Q: The target is the C-type lysozyme inhibitor domain-containing protein from Nitratireductor arenosus.

Target sequence: MADGSGADAGRASAPRGKATYRCDDGARMAVENRGASVIVTVDDSAPIILPASPADSRIRYGAPPYALLLDRNEALLMKSGAAPNTCRR

Starting minibinder: QNPHESAAAMLMRIYRRIWEKLERFGLSEEGLAEVAKEEAIGEREIEERPSLSPEEVEEAKRILPDLVQDLLISYAYLKEKEAAQ

A model of the two together, with the target as the first chain:
């Protein structure tokens, strides 16, 4: 029942709440999905707040220099000047 | 190919294909043409995905140009950093 239908507003790409991903570059990425925004923490860095962009998206969150595509079990973290970083749960 | 693939997963796959083209061709005229082709192919894949509702298709199609822009900006900055070494 919680297999994706619980995050239905964004078509269940990723449910609301907290998740931790392991990234291809070895980093750990914590994501708190608040719906209209996400809070992203990579390793021990300061948290980053990314609004949904476009505003009603449940897939893409971004504010320069960052963008994040978010799915249930996979995410792509983008930062200007770096190769895209695939992260998985 | 995966009939149950989410719109987000499709966009991530399209994103990675475009990055591979940028790595191979750079920001040359050829590279930009390859990126445009991949974007068009990706848009068609989204439109033709049976498991996506019309609303999901529209959302993914709105996001796709933003992803392409994210990728182009990221690649340009990466190359600028490398040139400054």
């Amino acid at each position: 029942m919680a297999d994706g239908s619980g995050a239905d507003a964004g078509r269940a790409s990723a449910p609301r709440g907290k998740a931790t991903y392991r990234c291809d570059d070895g980093a750990r990425m914590a994501v708190e999905n608040r719906g209209a925004s996400v809070i992203v923490t990579v390793d021990d860095s300061a948290p980053i707040i990314l609004p949904a962009s476009p505003a009603d998206s449940r897939i893409r969150y971004g504010a320069p220099p960052y963008a994040l595509l978010l799915d249930r079990n996979e995410a792509l973290l983008m930062k200007s000047g770096a190769a895209p970083n695939t992260c998985r749960r | 190919q995966n009939p149950h693939e989410s719109a987000a997963a499709m966009l991530m796959r399209i994103y990675r294909r475009i990055w591979e083209k940028l790595e191979r061709f750079g920001l040359s005229e050829e590279g930009l043409a390859e990126v445009a082709k991949e974007e068009a192919i990706g848009e068609r894949e989204i439109e033709e995905r049976p498991s996506l509702s019309p609303e999901e298709v529209e959302e993914a199609k709105r996001i796709l140009p933003d992803l392409v822009q994210d990728l182009l900006i990221s690649y340009a900055y990466l190359k600028e950093k490398e040139a400054a070494q």

A: All structures and binding effects here are computed, not measured.

Q: The binder's Glu59 hydrogen-bonds to target Ser57 and the Arg58 backbone, and rests against Ile59. Is replacing glutamate 59 with tyrosine likely to strengthen binding?

A: No, it probably weakens it. Tyrosine touches only target Asp56, and binder Leu11 loses target Ile59. The ring seems to suit this loop poorly. The starting design remains the parent sequence.

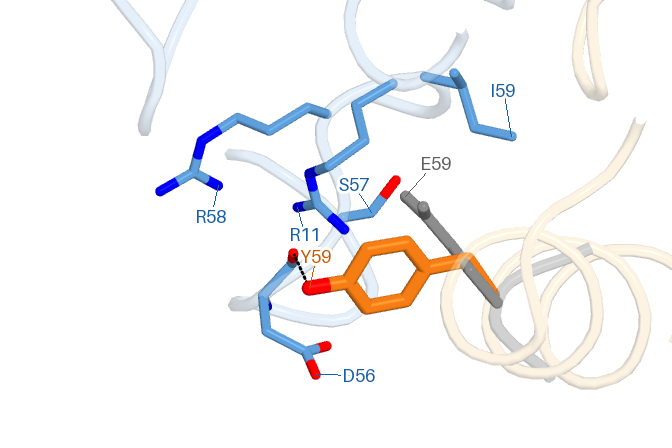
Glutamate 59 to tyrosine near target Asp56, Ser57, Arg58 and Ile59, with the old side chain gray, the new one orange and target residues blue. Each close-up shows one of several predicted models, with close polar atoms joined by dashes; the discussion ignores those that don't recur across predictions.

Q: Binder Asp66 lies against target Arg60, while binder Glu80 has no lasting contact. Does changing aspartate 66 to leucine, with glutamate 80 to alanine, make the binder stickier?

A: Yes, stickier in the prediction, and both replacements enter the parent sequence. Leu66 reaches target Pro54 as well as Arg60, while Ala80 makes no steady contact. Leucine may suit the nonpolar proline ring, though this candidate cannot separate the two replacements.

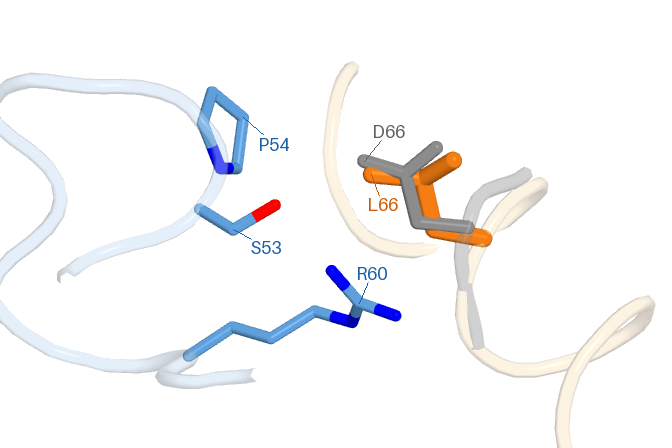
Aspartate 66 to leucine beside target Pro54 and Arg60.

Q: Binder Asp70 forms a salt bridge with target Arg60 and touches Met78. What happens if we change aspartate 70 to tyrosine?

A: Predicted binding gets much weaker. Tyrosine contacts target Met78 and Lys79 and hydrogen-bonds to the Lys79 backbone, but the salt bridge is gone. A bulky ring may be hard to accommodate here.

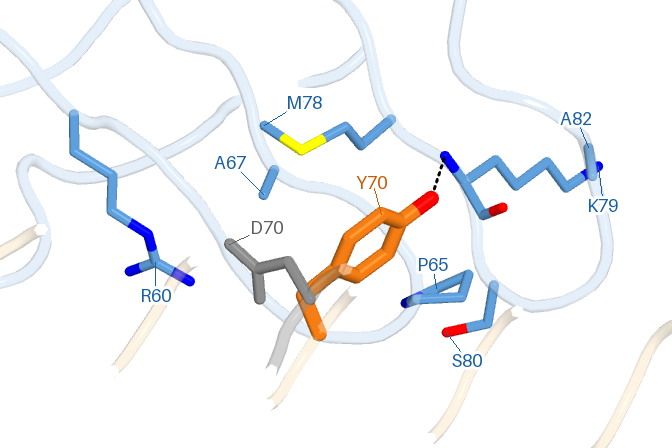
Aspartate 70 to tyrosine among target Arg60, Met78 and Lys79.

Q: Binder Leu78 covers target Gly81, Ala82 and Ala83. Should leucine 78 to serine be considered a downgrade from the parent sequence?

A: Yes, a predicted downgrade. Serine reaches only Gly81. These small target residues probably favor a larger nonpolar partner.

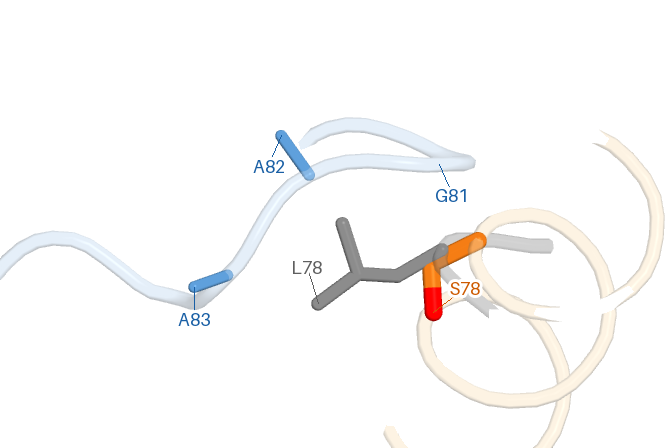
Leucine 78 to serine by target Gly81, Ala82 and Ala83.

Q: Binder Tyr15 sits against target Leu76 and Pro84. Does tyrosine 15 to phenylalanine weaken or strengthen binding?

A: Neither; modelled binding is steady, and the parent sequence stays. Phenylalanine keeps both contacts, suggesting the hydroxyl matters little.

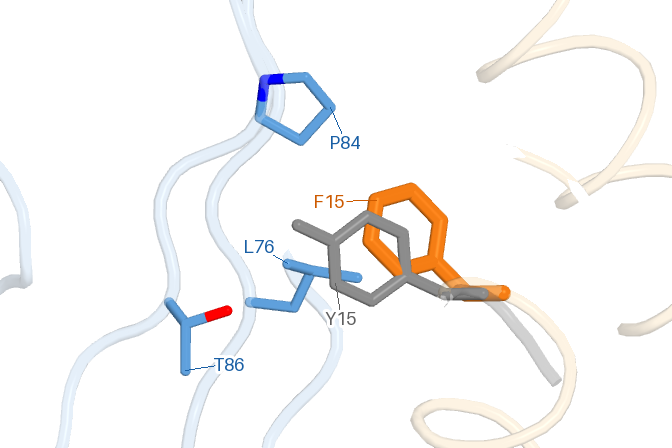
Tyrosine 15 to phenylalanine near target Leu76 and Pro84.

Q: In the present parent sequence, Glu59 still hydrogen-bonds to target Ser57 and the Arg58 backbone. Is glutamate 59 to tyrosine stronger or weaker in this setting?

A: Weaker, by prediction. Again the ring touches only target Asp56, and a new hydrogen bond from binder Tyr15 to target Thr86 evidently fails to compensate.

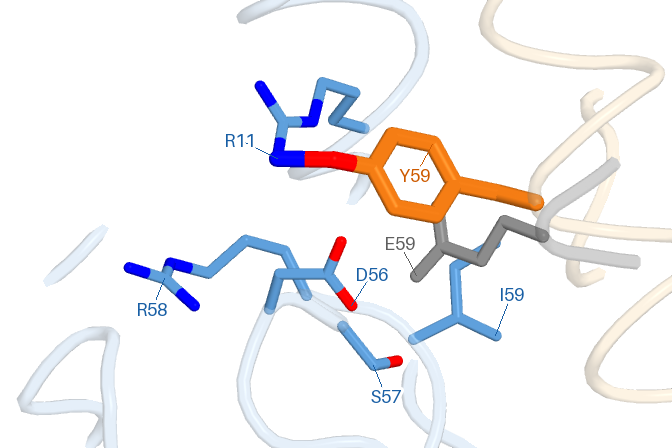
Glutamate 59 to tyrosine alongside target Asp56, Ser57, Arg58 and Ile59.

Q: Binder Ala8 nestles against target Ile59 and Asp71, and binder Leu52 grazes target Arg11. Is alanine 8 to lysine, with leucine 52 to valine, likely to strengthen binding?

A: No, it probably weakens it. Lys8 adds a contact with target Leu70 but forms no salt bridge with Asp71, and Val52 has no stable partner. Binder Met12 loses target Leu70, so lysine may crowd it, though either replacement could be responsible.

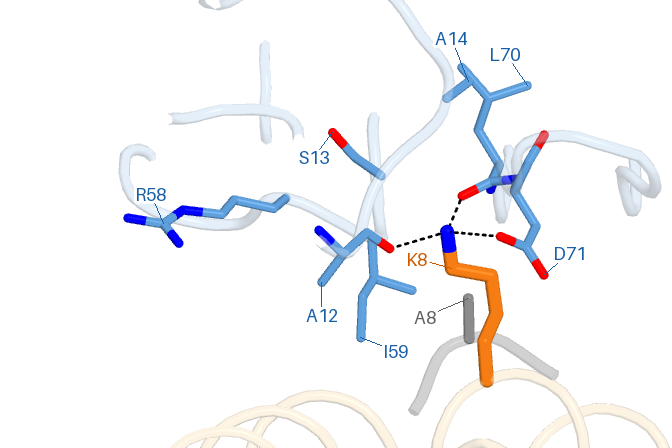
Alanine 8 to lysine near target Ile59, Leu70 and Asp71.

Q: Binder Tyr77 leans on target Ser80. Does tyrosine 77 to glutamate make the binder stickier?

A: Yes, it is predicted to be stickier, and Glu77 joins the parent sequence. It still touches Ser80, while binder Ser74 gains a hydrogen bond to the target's Lys79 backbone. A flexible polar side chain may let the helix settle better against this loop.

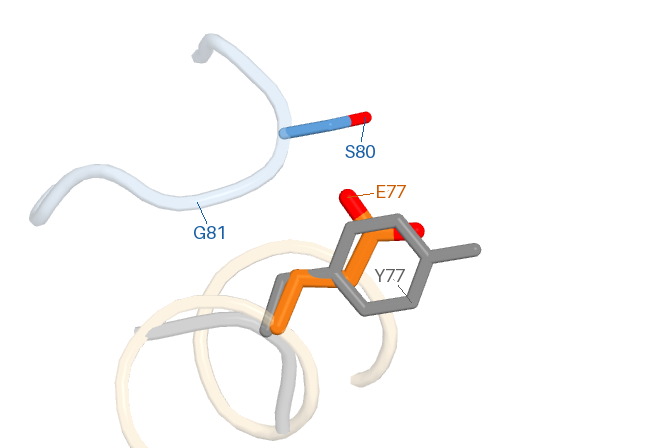
Tyrosine 77 to glutamate beside target Ser80 and Gly81.

Q: Binder Tyr15 contacts target Leu76 and Pro84, and binder Glu56 touches target Arg11 and hydrogen-bonds to its backbone. What happens with tyrosine 15 to phenylalanine plus glutamate 56 to tyrosine?

A: Computed binding gets weaker. Phe15 keeps its partners, while Tyr56 trades Arg11 for target Asp8, Gly10 and Arg58. Phenylalanine alone was neutral earlier, so the likelier cause is losing an acid near two target arginines.

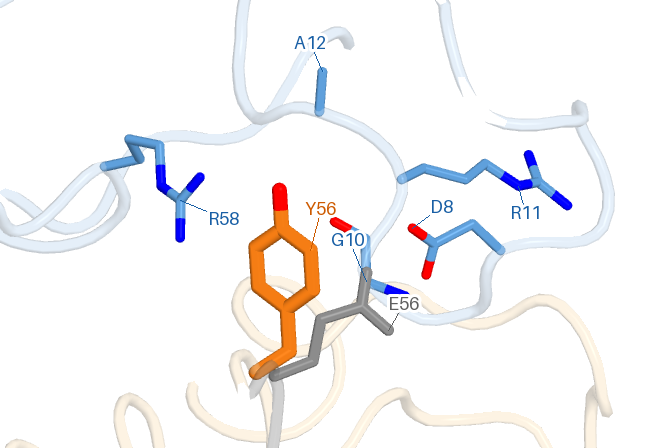
Glutamate 56 to tyrosine among target Asp8, Gly10, Arg11 and Arg58.

Q: Binder Arg62 makes a salt bridge with target Asp56. Is arginine 62 to serine a downgrade?

A: Yes, a downgrade in the model. Serine only brushes target Pro54, and losing the charge pair probably explains the drop.

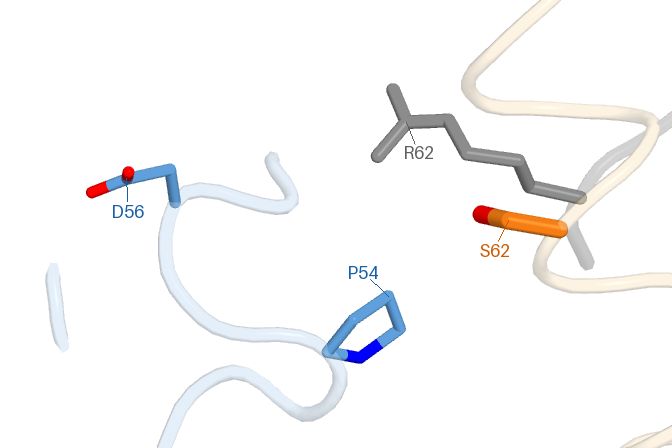
Arginine 62 to serine near target Pro54 and Asp56.

Q: Binder Glu56 still meets target Arg11 and its backbone. Does glutamate 56 to aspartate weaken or strengthen binding?

A: Neither is expected, so glutamate stays. Aspartate exchanges the backbone hydrogen bond for salt bridges with target Arg11 and Arg58. Either acid seems to serve.

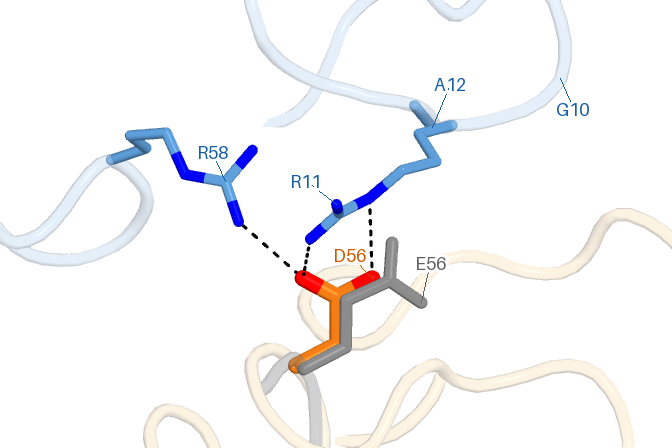
Glutamate 56 to aspartate by target Arg11 and Arg58.

Q: Binder Arg16 pairs with target Glu74 but lies near the like-charged Arg88. Pick the word for arginine 16 to tyrosine: stronger or weaker?

A: Neither; the predictions are about equal, and arginine stays. Tyrosine touches target Leu76 and Pro84 and hydrogen-bonds to Thr86. Those gains and the relief of repulsion may offset the lost salt bridge.

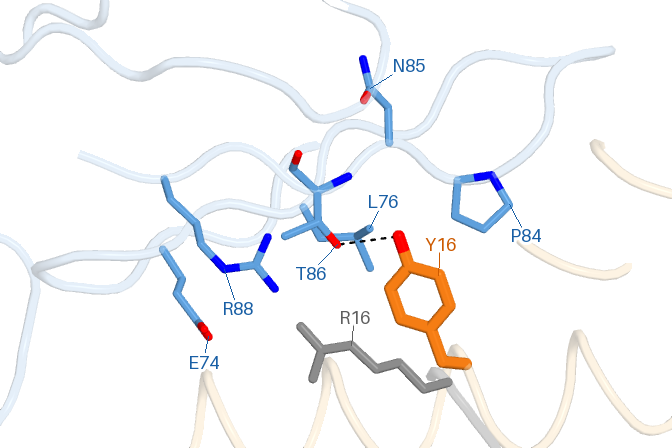
Arginine 16 to tyrosine among target Glu74, Leu76, Pro84, Thr86 and Arg88.

Q: Binder Tyr15 spans target Leu76 and Pro84, while binder Glu59 engages target Ser57, Arg58 and Ile59. Is tyrosine 15 to isoleucine, with glutamate 59 to tyrosine, likely to strengthen binding?

A: No, it probably weakens it. Ile15 loses Pro84. Tyr59 now touches target Asp56, Ser57 and Ile59 and hydrogen-bonds to Ser57, but misses the Arg58 backbone. Since Tyr59 was unfavorable alone, isoleucine's share is unclear.

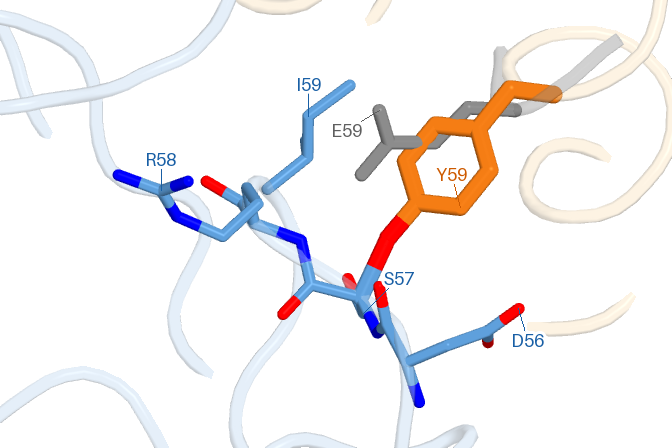
Glutamate 59 to tyrosine next to target Asp56, Ser57, Arg58 and Ile59.

Q: Binder Glu59 keeps its hydrogen bonds to target Ser57 and Arg58 in the parent sequence. Does glutamate 59 to methionine make the binder stickier?

A: No, about equally sticky in the model, so it is not kept. Methionine gives up those bonds and lies along target Pro54, Asp56 and Ser57. The bonds therefore look replaceable, and tyrosine's trouble may be its rigid bulk.

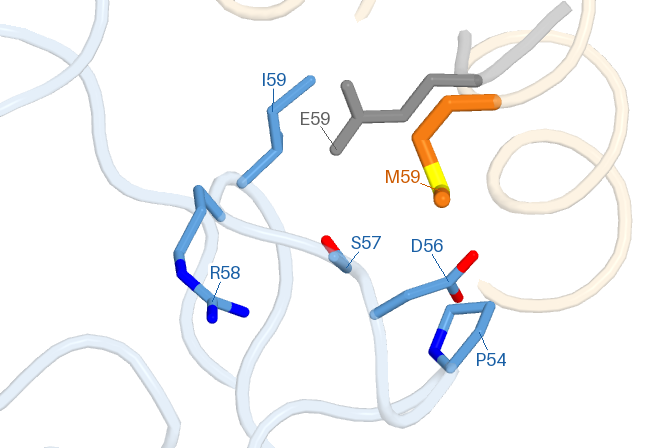
Glutamate 59 to methionine near target Pro54, Asp56 and Ser57.

Q: Binder Asp70 pairs with target Arg60 and touches Ala67 and Met78. What happens with aspartate 70 to glutamate?

A: Predicted binding is roughly unchanged, and aspartate stays. Glutamate loses Ala67 and Met78 but keeps the salt bridge, so the extra length seems tolerable.

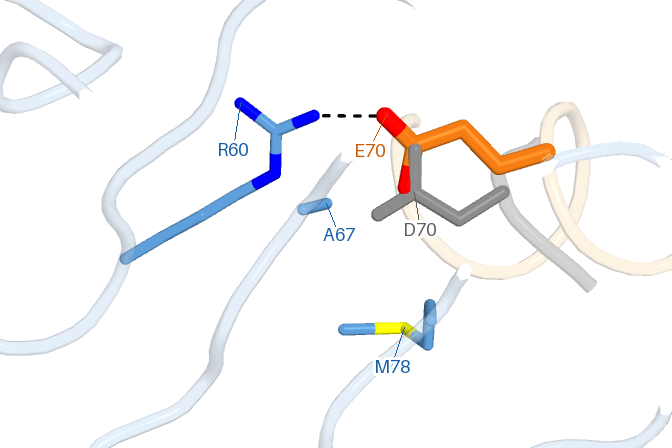
Aspartate 70 to glutamate beside target Arg60, Ala67 and Met78.

Q: Next to that Asp70, binder Leu71 rests on target Met78 and Pro84. Is aspartate 70 to glutamine, with leucine 71 to isoleucine, a downgrade?

A: No, essentially a lateral move in the prediction, and neither is adopted. Gln70 touches only target Met78, and Ile71 has no steady contact. Unless isoleucine masks a loss, the salt bridge is dispensable, which points to bulk as tyrosine's problem at position 70.

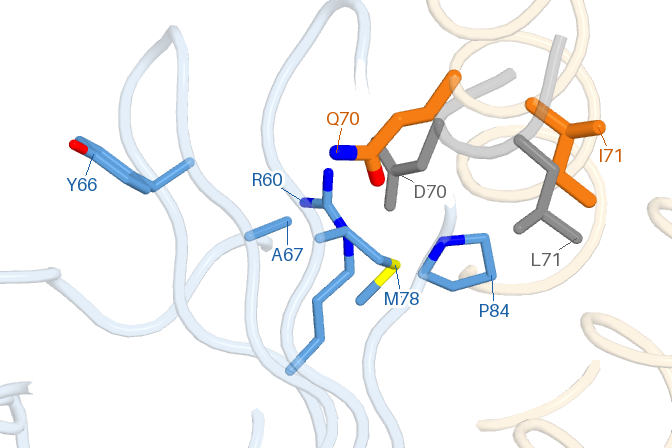
Aspartate 70 to glutamine and leucine 71 to isoleucine near target Arg60, Met78 and Pro84.

Q: Binder Leu66 contacts target Pro54 and Arg60. Does leucine 66 to aspartate weaken or strengthen binding?

A: It weakens predicted binding greatly. Aspartate loses Pro54 and touches Arg60 without forming a salt bridge. This reversal leaves Ala80 in place, suggesting that leucine's nonpolar contact drove the earlier paired gain.

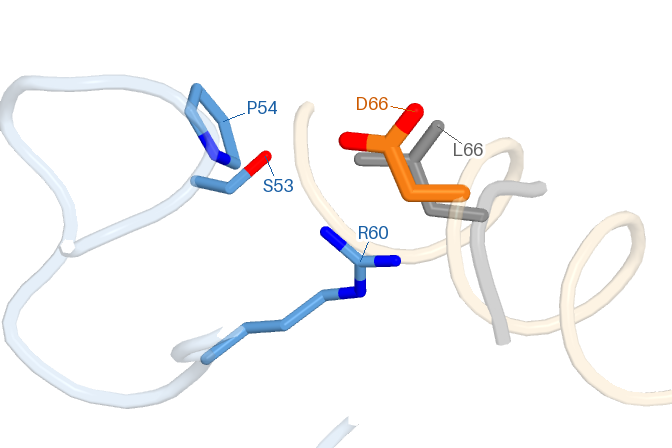
Leucine 66 to aspartate by target Pro54 and Arg60.

Q: Binder Glu55 forms a salt bridge with target Arg11. Is glutamate 55 to glutamine stronger or weaker?

A: Neither; computed binding is about equal, and glutamate stays. Glutamine holds no lasting contact, so that bridge apparently adds little.

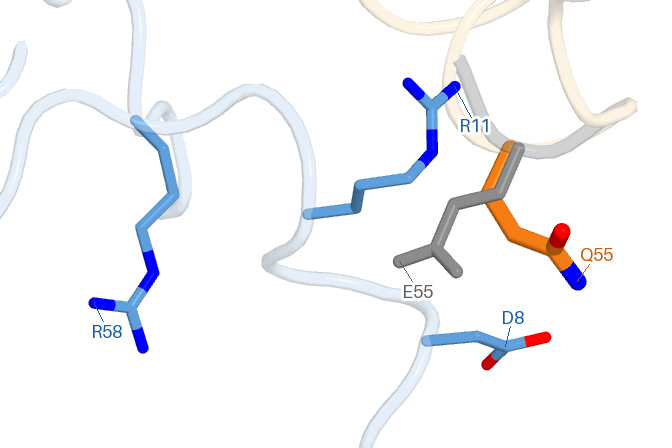
Glutamate 55 to glutamine near target Arg11.

Q: Binder Leu71 lies against target Met78 and Pro84. Is leucine 71 to alanine likely to strengthen binding?

A: Yes, likely, and Ala71 enters the parent sequence. Alanine makes no steady contact, but binder Met12, Tyr15 and Arg16 newly reach target Asp71, Met78 and Thr86, respectively. Removing bulk may let the first helix settle closer. However, the same contacts appeared in the neutral candidate containing Ile71, so they do not fully explain the gain.

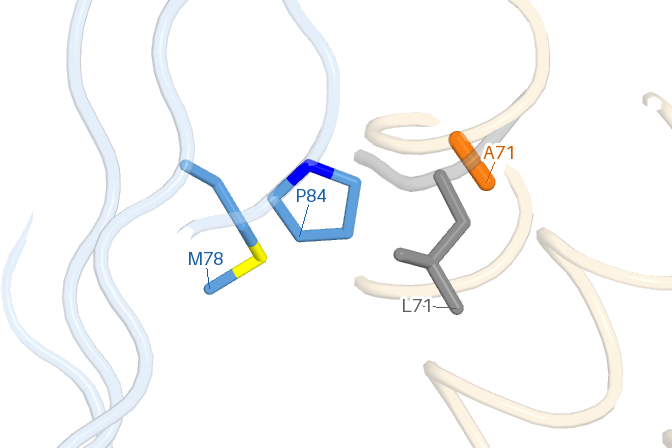
Leucine 71 to alanine beside target Met78 and Pro84.

Q: Which design is best overall?

A: The one carrying aspartate 66 to leucine, leucine 71 to alanine, tyrosine 77 to glutamate and glutamate 80 to alanine. It is predicted to bind far better than the start, with a confidently modelled interface.

Final sequence: QNPHESAAAMLMRIYRRIWEKLERFGLSEEGLAEVAKEEAIGEREIEERPSLSPEEVEEAKRILPLLVQDALISYAELKAKEAAQ

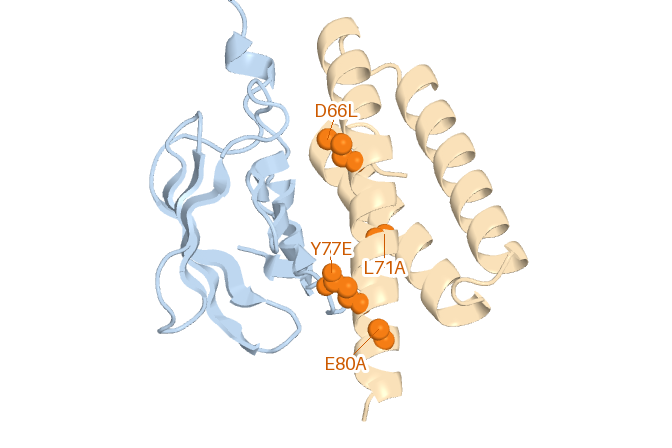
The final complex, with the target pale blue, the binder pale orange and side chains that differ from the start as orange spheres.

Q: What does this target want from a binder?

A: The predictions favor nonpolar cover from two helices. Binder Met12, Tyr15, Trp19 and Leu67 cover the patch around target Leu69, Leu76, Met78 and Pro84, though of these only position 15 was varied, and either tyrosine or phenylalanine serves there. Leucine is strongly favored over aspartate at binder position 66, against target Pro54, and over serine, less dramatically, at 78.

Among the binder's polar positions, the predictions favor arginine at 62 facing target Asp56, glutamate at 77 beside target Ser80, and probably an acid at 56. The salt bridges from binder positions 16 and 55 look expendable.

They also favor a small residue at binder position 71, and perhaps at 8. Positions 59 and 70 accept their acids or certain unbranched substitutes, but tyrosine is best avoided at both.